User: The target is the HTH cro/C1-type domain-containing protein, and the starting binder is an antibody Fv with a heavy chain (HC) and a light chain (LC), each numbered sequentially.
Target: METFEKNLKALRKSRNLSLQELATRLNKNYNVKFSKTSIDRWERGESSPSMDHASALAHFFGISLDELSGIKEMKEKEPITLAAHLEGELKQEDVDYIMSLIDRFKKEDK
Starting HC and LC: VH: EVQLQESGPSLVKPSQTLSLTCSVTGDSVTSNAWNWIRKFPGNKLEYMGYINLYGGTEYNPSLESRISITRDTSKNQYYLQLNSVTTEDTATYFCARDDIIIGMDYWGQGTTLTVSS VL: QAVVTQESALTTSPGETVTLTCRSSTGAVGDGHDVNWVQEKPDHLFTGLIGGTSNRFPGVPARFSGSLIGDKAALTITGAQTEDEAIYFCALLLDELYVFGGGTKLTVL

Predicted structure:
């Protein structure tokens, strides 16, 4: 089980987003305001988001609030079966990207 | 597959209100942000504004007094309204998805509006 | 009012590497500008290429790459092809709204 701070950072990096890029996307898509500084403090454990900010983050990353907070482990998809199924239909770089996301979430469980 | 299609009048008189519809298939208007962009004669693009996942809007300051972007989630459509048009509003109007993860990926084919007496 | 500036035209040849740039009047282009690159082909066919400065959209050929070079955003086409002849627009997010550049007409001869 990982902490919210580690989960937020891992999720942001899995999408190849800087702190500023994440804040920018959140501000466009949601009605609550984010800053690079606030996200940085949340990732370092120096402060906590409000419920509205946490809910927007969970929605943005496509996970539950419990998964984001670390109360619930992020669900593992069936990566071997998925990769084997899709190899004939996807390019190798796309398979590698999907597998790296899955592997990152698995490592966060350790 | 995500598809966007603009519809509306091709000719509007000066001082009237332009109303355009973007019909979206393959995605929900509540799942991403949605843009309006126009291309003037001479190939200049102008970003007009967006509506976000929850109905919040932001508009280009040059248009702020005249523009409104709205949506109807039951029809899976979003709309552009531009008041008090002039011949300078003659352009091709595009709707475009702003995917929350990757950006402006799908565009409509555009609809050309002429403002003329 | 921010002005986004691109080369008006560039000419390249099949197999060559060409770089298009995108500059802001308000200062250096950075990560927070959420740079998008969009290709326009005849009859108003707009296709997104890159968002978030460097992230290729699904289905976009690997020869297209986005980056920041100095204080500008850049679109690099490594090994240009004849079908890459098009107009390329960048868009920068400035004050929560996109501002388009003037577009670069790329000719592949």
């Amino acid at each position: 089980m990982e902490t919210f701070e580690k989960n937020l950072k891992a999720l942001r990096k899995s999408r190849n987003l800087s702190l500023q890029e994440l804040a920018t996307r959140l501000n466009k898509n949601y009605n609550v305001k984010f800053s690079k500084t606030s996200i940085d403090r949340w990732e370092r454990g120096e402060s906590s988001p409000s419920m509205d900010h946490a809910s927007a983050l969970a929605h943005f990353f496509g996970i539950s609030l419990d998964e984001l907070s670390g109360i619930k482990e992020m669900k593992e998809k069936e990566p071997i079966t998925l990769a084997a199924h899709l190899e004939g239909e996807l390019k190798q770089e796309d398979v590698d990207y999907i597998m790296s996301l899955i592997d990152r979430f698995k490592k966060e469980d350790k | 597959e995500v598809q966007l299609q603009e519809s509306g009048p091709s000719l509007v008189k000066p001082s009237q209100t332009l109303s355009l519809t973007c019909s979206v298939t393959g995605d929900s208007v509540t799942s991403n942000a949605w843009n309006w962009i126009r291309k003037f004669p001479g190939n200049k693009l102008e970003y007009m504004g967006y509506i976000n996942l929850y109905g919040g809007t932001e508009y280009n300051p040059s248009l702020e007094s005249r523009i409104s972007i709205t949506r109807d989630t039951s029809k899976n459509q979003y709309y552009l309204q531009l008041n008090s048009v002039t011949t300078e509003d003659t352009a091709t109007y595009f709707c475009a998805r702003d995917d929350i993860i990757i950006g402006m990926d799908y565009w409509g084919q555009g609809t050309t509006l002429t403002v003329s007496s | 009012q921010a002005v986004v500036t691109q080369e008006s035209a560039l000419t390249t040849s099949p197999g060559e590497t060409v770089t298009l740039t995108c500059r802001s009047s308000t200062g250096a282009v950075g990560d927070g500008h959420d740079v998008n690159w969009v290709q326009e082909k005849p009859d108003h066919l707009f296709t997104g290429l890159i968002g978030g400065t460097s992230n290729r959209f699904p289905g976009v050929p690997a020869r297209f790459s986005g980056s920041l070079i100095g204080d500008k955003a850049a679109l690099t086409i490594t090994g240009a092809q004849t079908e890459d002849e098009a107009i390329y627009f960048c868009a920068l997010l400035l004050d929560e709204l996109y501002v388009f550049g003037g577009g670069t007409k790329l000719t592949v001869l």
The structures and the verdicts on binding are all computed from models; none is measured. First, what happens with HC Y54L and HC D98Y together?

Advisor: Tyr54, in CDR-H2, touches the target's Tyr30. Asp98, in CDR-H3, forms salt bridges with the target's Arg25 and Lys28. With both mutations, the design ranks worse than the start, which remains the running best. The model gives no reliable placement, so new contacts can't be read. A likely factor is charge: tyrosine cannot replace aspartate's salt bridges to two basic residues.

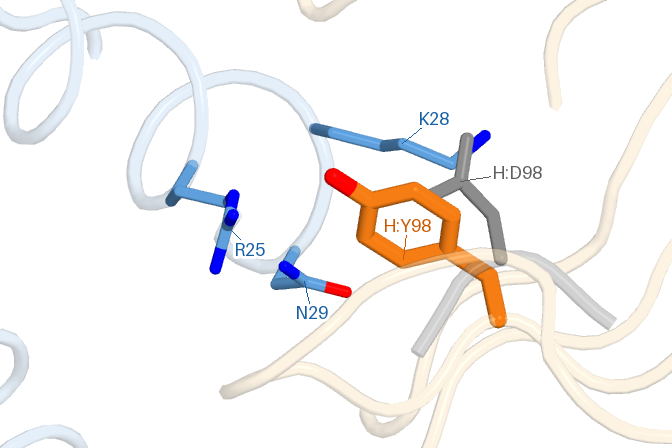
HC D98Y near the target's Arg25, Lys28 and Asn29, with the old side chain gray, the new one orange and the target's residues blue. Here and below, any dashes link polar atoms that lie close in one sampled model; the description keeps to bonds found in a majority of the models.

User: What about the light chain, with LC D31T and LC N55A?

Advisor: Asp31, in CDR-L1, lies against the target's Ser18 and Glu21, while Asn55, in CDR-L2, hydrogen-bonds to its Asn16. This design is a poorer predicted binder, and the start stays in place. Its pose is too uncertain to show what the new residues do. Alanine's side chain cannot hydrogen-bond, which probably hurts beside Asn16, but the two mutations can't be separated.

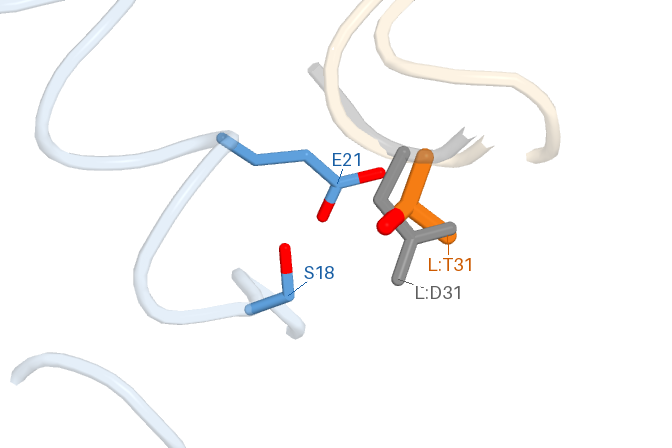
LC D31T laid onto the earlier design's pose, near the target's Ser18 and Glu21.

User: Now HC I100F with HC I102L, both in CDR-H3?

Advisor: Ile100 touches the target's Asn29 and Phe60, and Ile102 makes a backbone hydrogen bond to Arg25. Predicted binding is improved, and this design becomes the running best. Phe100 now reaches His59 and His85 as well as Asn29 and Phe60, and its backbone bonds to Asn29. Leu102 only grazes Arg25 and Leu86. The larger aromatic ring plausibly helps by covering more surface, though the pair shares the credit.

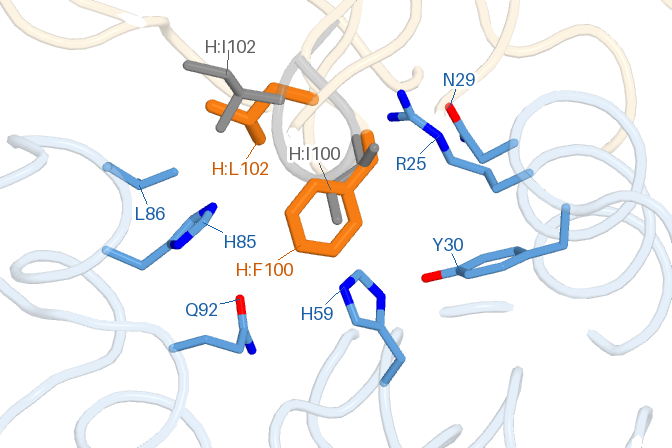
HC I100F and I102L, with the old binder laid onto the new pose, near target residues including Arg25, Asn29, His59 and His85.

User: From there, HC E58L and LC L93R?

Advisor: Glu58, in CDR-H2, has no steady contact with the target. Leu93, in CDR-L3, sits against the target's Thr24 and Lys28. The combination is predicted to destabilize the complex strongly, so it is dropped. No trustworthy pose emerges. One likely problem is arginine's positive charge, placed where leucine had met Lys28.

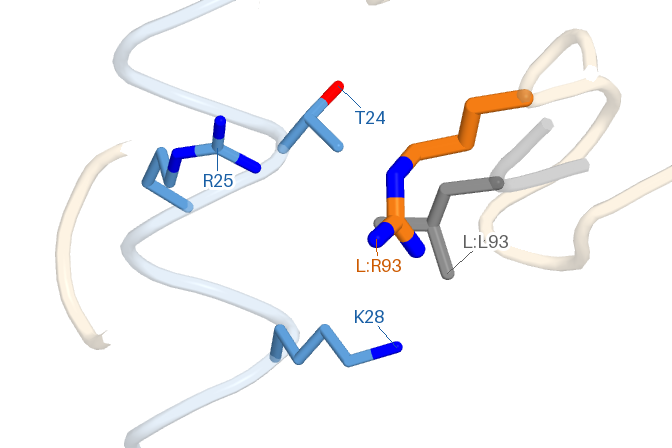
LC L93R near the target's Thr24, Arg25 and Lys28.

User: What if HC F100I restores the original isoleucine, alongside LC D34F in CDR-L1?

Advisor: Phe100 touches Asn29, His59, Phe60 and His85 on the target, and Asp34 holds a salt bridge with Arg25. This design ranks better and is the new running best. Ile100 contacts Asn29, Tyr30 and Phe60, with backbone hydrogen bonds to Arg25 and Asn29. Phe34 gives up the salt bridge but lies on Leu17, Glu21 and Arg25. Its broad nonpolar ring may suit Leu17 better than a charge does, though the two mutations aren't tested apart.

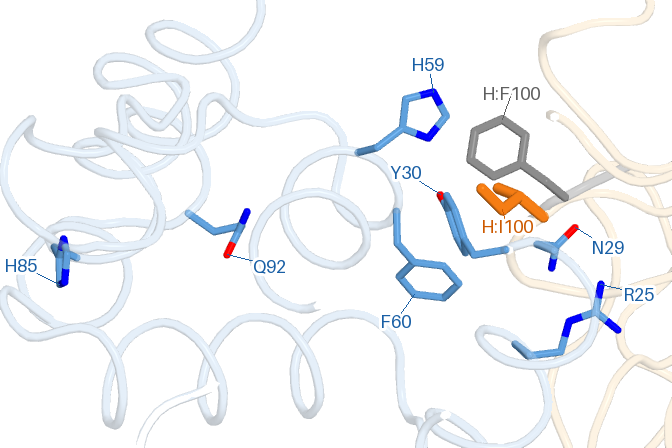
HC F100I near target residues including Arg25, Asn29, Tyr30, His59 and Phe60.

User: How about HC G56W with HC D98Y?

Advisor: Gly56, in CDR-H2, makes only slight contact with the target's Asn31. Asp98 pairs with Arg25 and rests on Lys28. The design is a much poorer predicted binder, and the running best stands. Again, the new side chains can't be placed with confidence. Losing the acid opposite Arg25 is a plausible cause, while tryptophan's own effect stays unknown.

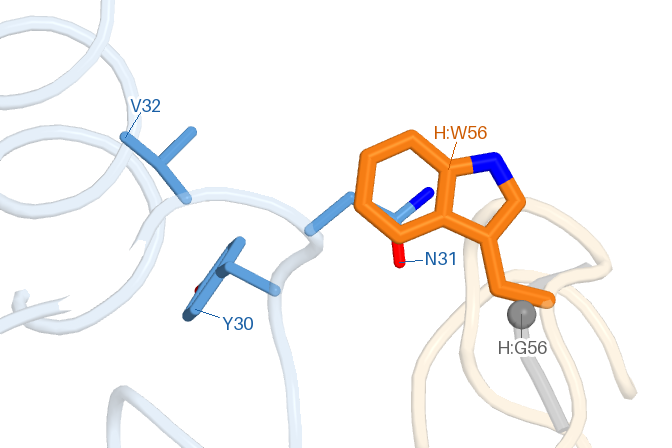
HC G56W laid onto the earlier design's pose, near the target's Tyr30, Asn31 and Val32.

User: And HC G103P with LC Y98F?

Advisor: Gly103, in CDR-H3, lightly meets the target's Arg25. Tyr98, in CDR-L3, hydrogen-bonds to Arg25 and touches Lys28. Predicted binding is greatly reduced, so neither mutation is kept. Pro103 does lie against Arg25, but Phe98 has no steady contact, and LC Thr53 loses its hydrogen bonds to Glu21. Phenylalanine lacks tyrosine's hydroxyl, which likely explains the lost bond at position 98; proline may add harm of its own.

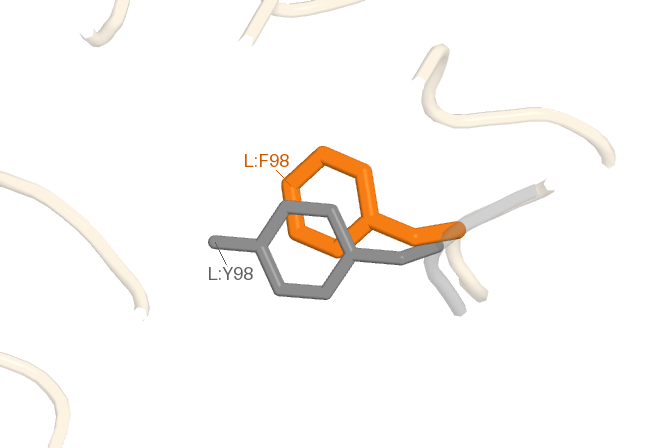
LC Y98F, with the old binder laid onto the new pose and no target residue close enough to be drawn.

User: What if the acid is kept but lengthened, HC D98E, together with LC T53L?

Advisor: Asp98 still has its salt bridge with Arg25 and its contact with Lys28. Thr53, in CDR-L2, hydrogen-bonds to the target's Glu21 through both side chain and backbone. This design ranks far worse and goes no further. Its pose is unreliable. Leucine's side chain cannot hydrogen-bond to Glu21, a likely cost, so the result doesn't show whether glutamate alone would be tolerated.

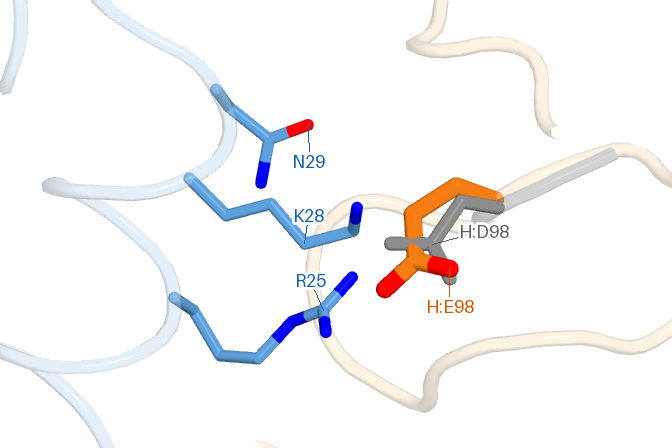
HC D98E laid onto the earlier design's pose, near the target's Arg25, Lys28 and Asn29.

User: Next, HC Y54M and HC G103E?

Advisor: Tyr54 touches the target's Tyr30, and Gly103 only brushes Arg25. Together the mutations are predicted to destabilize the complex badly; the running best is unchanged. Met54 keeps Tyr30 and adds Asn31, and Glu103 gains a salt bridge with Arg25. Yet the whole pose shifts, and HC Asp98 loses its own salt bridge with Arg25. The new acid may compete with Asp98 for the same arginine.

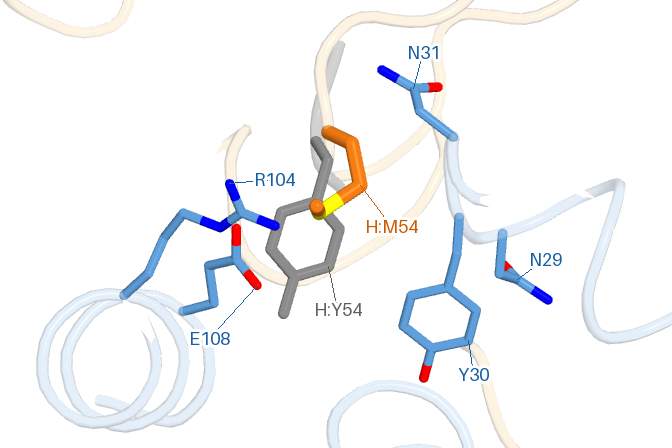
HC Y54M, with the old binder laid onto the new pose, near target residues including Asn29, Tyr30 and Asn31.

User: What about HC I100L with LC S54L?

Advisor: Ile100 touches the target's Asn29, Tyr30 and Phe60, with backbone hydrogen bonds to Arg25 and Asn29. Ser54, in CDR-L2, barely reaches Asn16. Predicted binding is essentially unchanged, so the running best is retained. Leu100 keeps Asn29, Phe60 and the bond to Arg25, and Leu54 remains marginal. Leucine and isoleucine are similar in size and polarity, which fits a near tie.

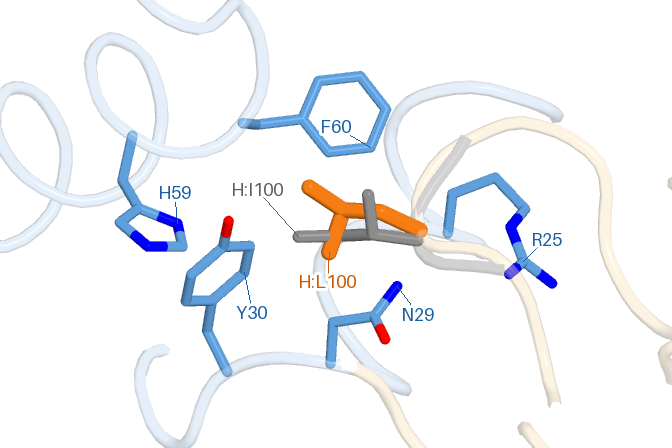
HC I100L, with the old binder laid onto the new pose, near the target's Arg25, Asn29, Tyr30, His59 and Phe60.

User: And LC F34W with LC L93V?

Advisor: Phe34 lies on the target's Leu17, Glu21 and Arg25; Leu93 touches Lys28. This design ranks about level with the running best and does not replace it. Trp34 meets the same three residues, as another large aromatic might. Val93 loses steady contact, and LC Tyr98 loses its hydrogen bond to Arg25. The contacts don't explain why those losses cost so little.

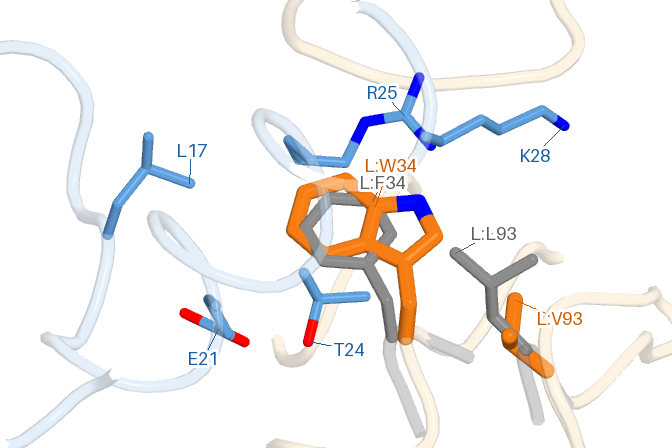
LC F34W and L93V near the target's Leu17, Glu21, Thr24, Arg25 and Lys28.

User: Then HC Y54A and LC E96W?

Advisor: Tyr54 rests on the target's Tyr30. Glu96, in CDR-L3, touches Lys28, bonds to it through its backbone, and forms a salt bridge with Lys33. The design is a far poorer predicted binder and is set aside. Ala54 only grazes Asn31, while Trp96 hydrogen-bonds to the backbone of Asn27 and touches Lys33. The pose also moves, and HC Leu53 loses Tyr30. Alanine is probably too small to fill tyrosine's place, but tryptophan may share the blame.

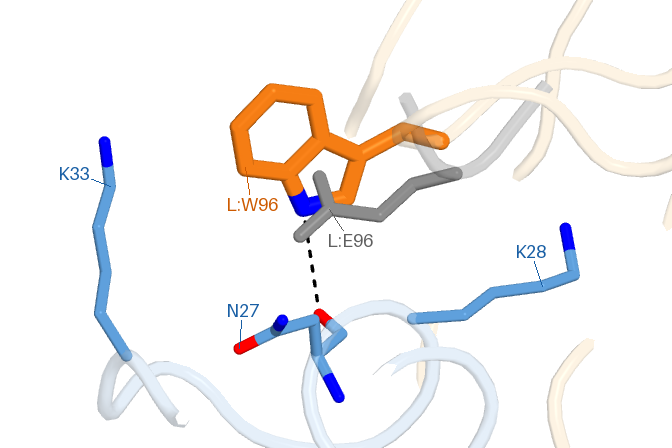
LC E96W, with the old binder laid onto the new pose, near the target's Asn27, Lys28 and Lys33.

User: What do HC L53I and LC E96N do?

Advisor: Leu53, in CDR-H2, touches the target's Asn29 and Tyr30, and Glu96 has the Lys28 and Lys33 contacts just described. This pair is predicted to stabilize the complex, and it is carried forward as the running best. Ile53 meets Tyr30 and His59. Asn96 gives up the salt bridge with Lys33 but keeps Lys28, and its side chain hydrogen-bonds to the backbone of Asn27. That small polar group may suit the spot, though either mutation could be responsible.

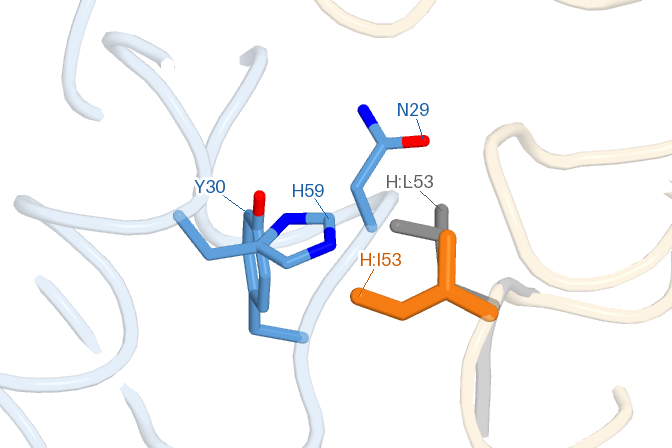
HC L53I near the target's Asn29, Tyr30 and His59.

User: Now HC Y54D with HC G56Y?

Advisor: Tyr54 sits against the target's Tyr30, and Gly56 has no steady contact. Predicted binding is improved, and the running best now includes both mutations. Asp54 touches Tyr30 and Asn31, and its side chain hydrogen-bonds to the backbone of Asn31. Tyr56 also rests on Asn31. A plausible reading is that the pair combines a polar bond with aromatic contact, so neither mutation earns the gain alone.

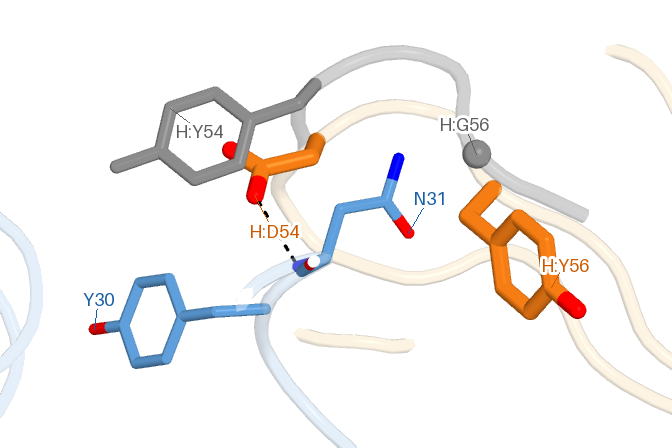
HC Y54D and G56Y near the target's Tyr30 and Asn31.

User: How does HC L102P fare with LC Y98I?

Advisor: Leu102 has only slight contact with the target's Arg25, whereas Tyr98 hydrogen-bonds to it. The design ranks much worse, leaving the running best as it was. No dependable pose is available. Isoleucine's side chain cannot make tyrosine's hydrogen bond, a likely loss, and proline's rigidity may also disturb the loop.

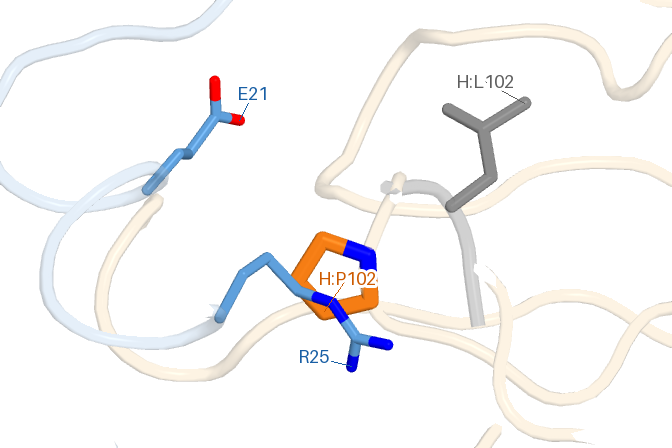
HC L102P laid onto the earlier design's pose, near the target's Glu21 and Arg25.

User: What if LC F34D brings back the original aspartate, with LC L93F?

Advisor: Phe34 covers the target's Leu17, Glu21 and Arg25, and Leu93 touches Lys28. This is a poorer predicted binder, so both mutations are left out. Asp34 regains its salt bridge with Arg25 but loses Leu17 and Glu21, while Phe93 still touches Lys28. LC Thr53 also loses its hydrogen bonds to Glu21. The salt bridge apparently doesn't make up for the lost nonpolar contact, though L93F may contribute.

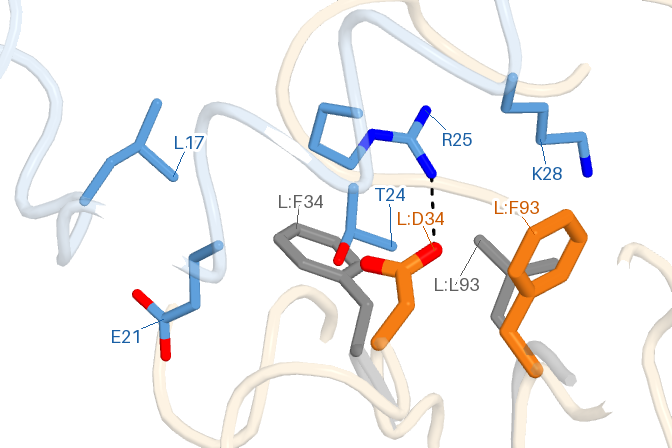
LC F34D and L93F near the target's Leu17, Glu21, Thr24, Arg25 and Lys28.

User: And HC D98Y once more, now with LC G52Y?

Advisor: Asp98 pairs with the target's Arg25 and touches Lys28; Gly52, in CDR-L2, barely meets Glu21. The combination is predicted to destabilize the complex severely, and the running best holds. Its pose can't be trusted. The missing negative charge opposite Arg25 is again a likely reason, with the bulk added at position 52 a possible second.

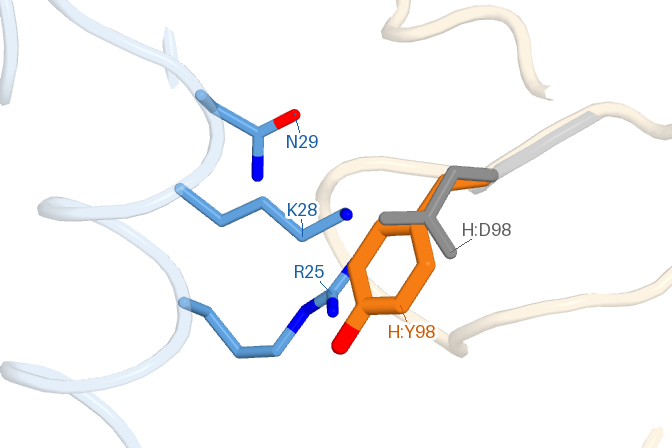
HC D98Y laid onto the earlier design's pose, near the target's Arg25, Lys28 and Asn29.

User: Which design is the overall best?

Advisor: It is the one completed by HC Y54D and G56Y. Relative to the start, it carries HC L53I, Y54D, G56Y and I102L, plus LC D34F and E96N; HC position 100 is isoleucine again. It is a far better predicted binder than the start.
Best HC and LC: VH: EVQLQESGPSLVKPSQTLSLTCSVTGDSVTSNAWNWIRKFPGNKLEYMGYINIDGYTEYNPSLESRISITRDTSKNQYYLQLNSVTTEDTATYFCARDDIILGMDYWGQGTTLTVSS VL: QAVVTQESALTTSPGETVTLTCRSSTGAVGDGHFVNWVQEKPDHLFTGLIGGTSNRFPGVPARFSGSLIGDKAALTITGAQTEDEAIYFCALLLDNLYVFGGGTKLTVL

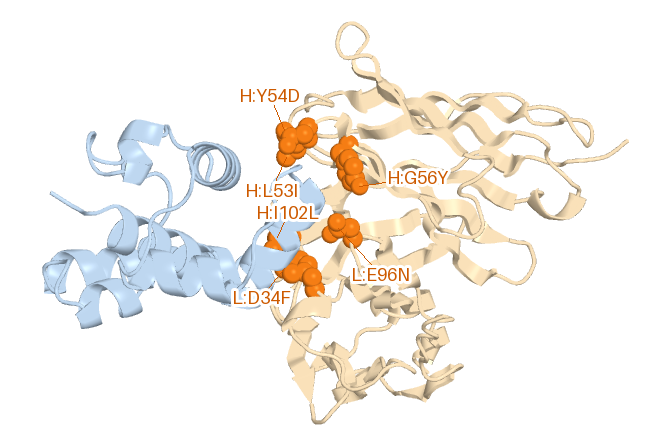
The whole complex, with the target pale blue, the binder pale orange and the side chains that differ from the start shown as orange spheres.

User: So what does this target want from a binder?

Advisor: The predictions favor an acid facing the target's basic Arg25 and Lys28. HC Asp98 fills that role, and every design that replaces it ranks worse, though always alongside another mutation. A second acid nearby, as in HC G103E, is best avoided.

LC position 34 favors a large aromatic: phenylalanine and tryptophan rank alike, and the design returning to aspartate ranks worse. HC position 100 needs a nonpolar side chain, with isoleucine and leucine nearly interchangeable.

Around Tyr30 and Asn31, the predictions favor HC Ile53, Asp54 and Tyr56, with 54 and 56 supported only as a pair. LC Asn96 suits the Asn27 and Lys28 edge, though it arrives together with Ile53.

On the light chain, polar side chains are worth keeping at Asp31, Thr53, Asn55 and Tyr98, which hydrogen-bond to the target in the best design. Each replacement there ranks worse, but never in isolation. LC position 93 tolerates valine, while arginine is a poor bet beside Lys28. Prolines in CDR-H3 and bulk at LC Gly52 also appear only in designs that rank far worse, so they are risks rather than proven faults.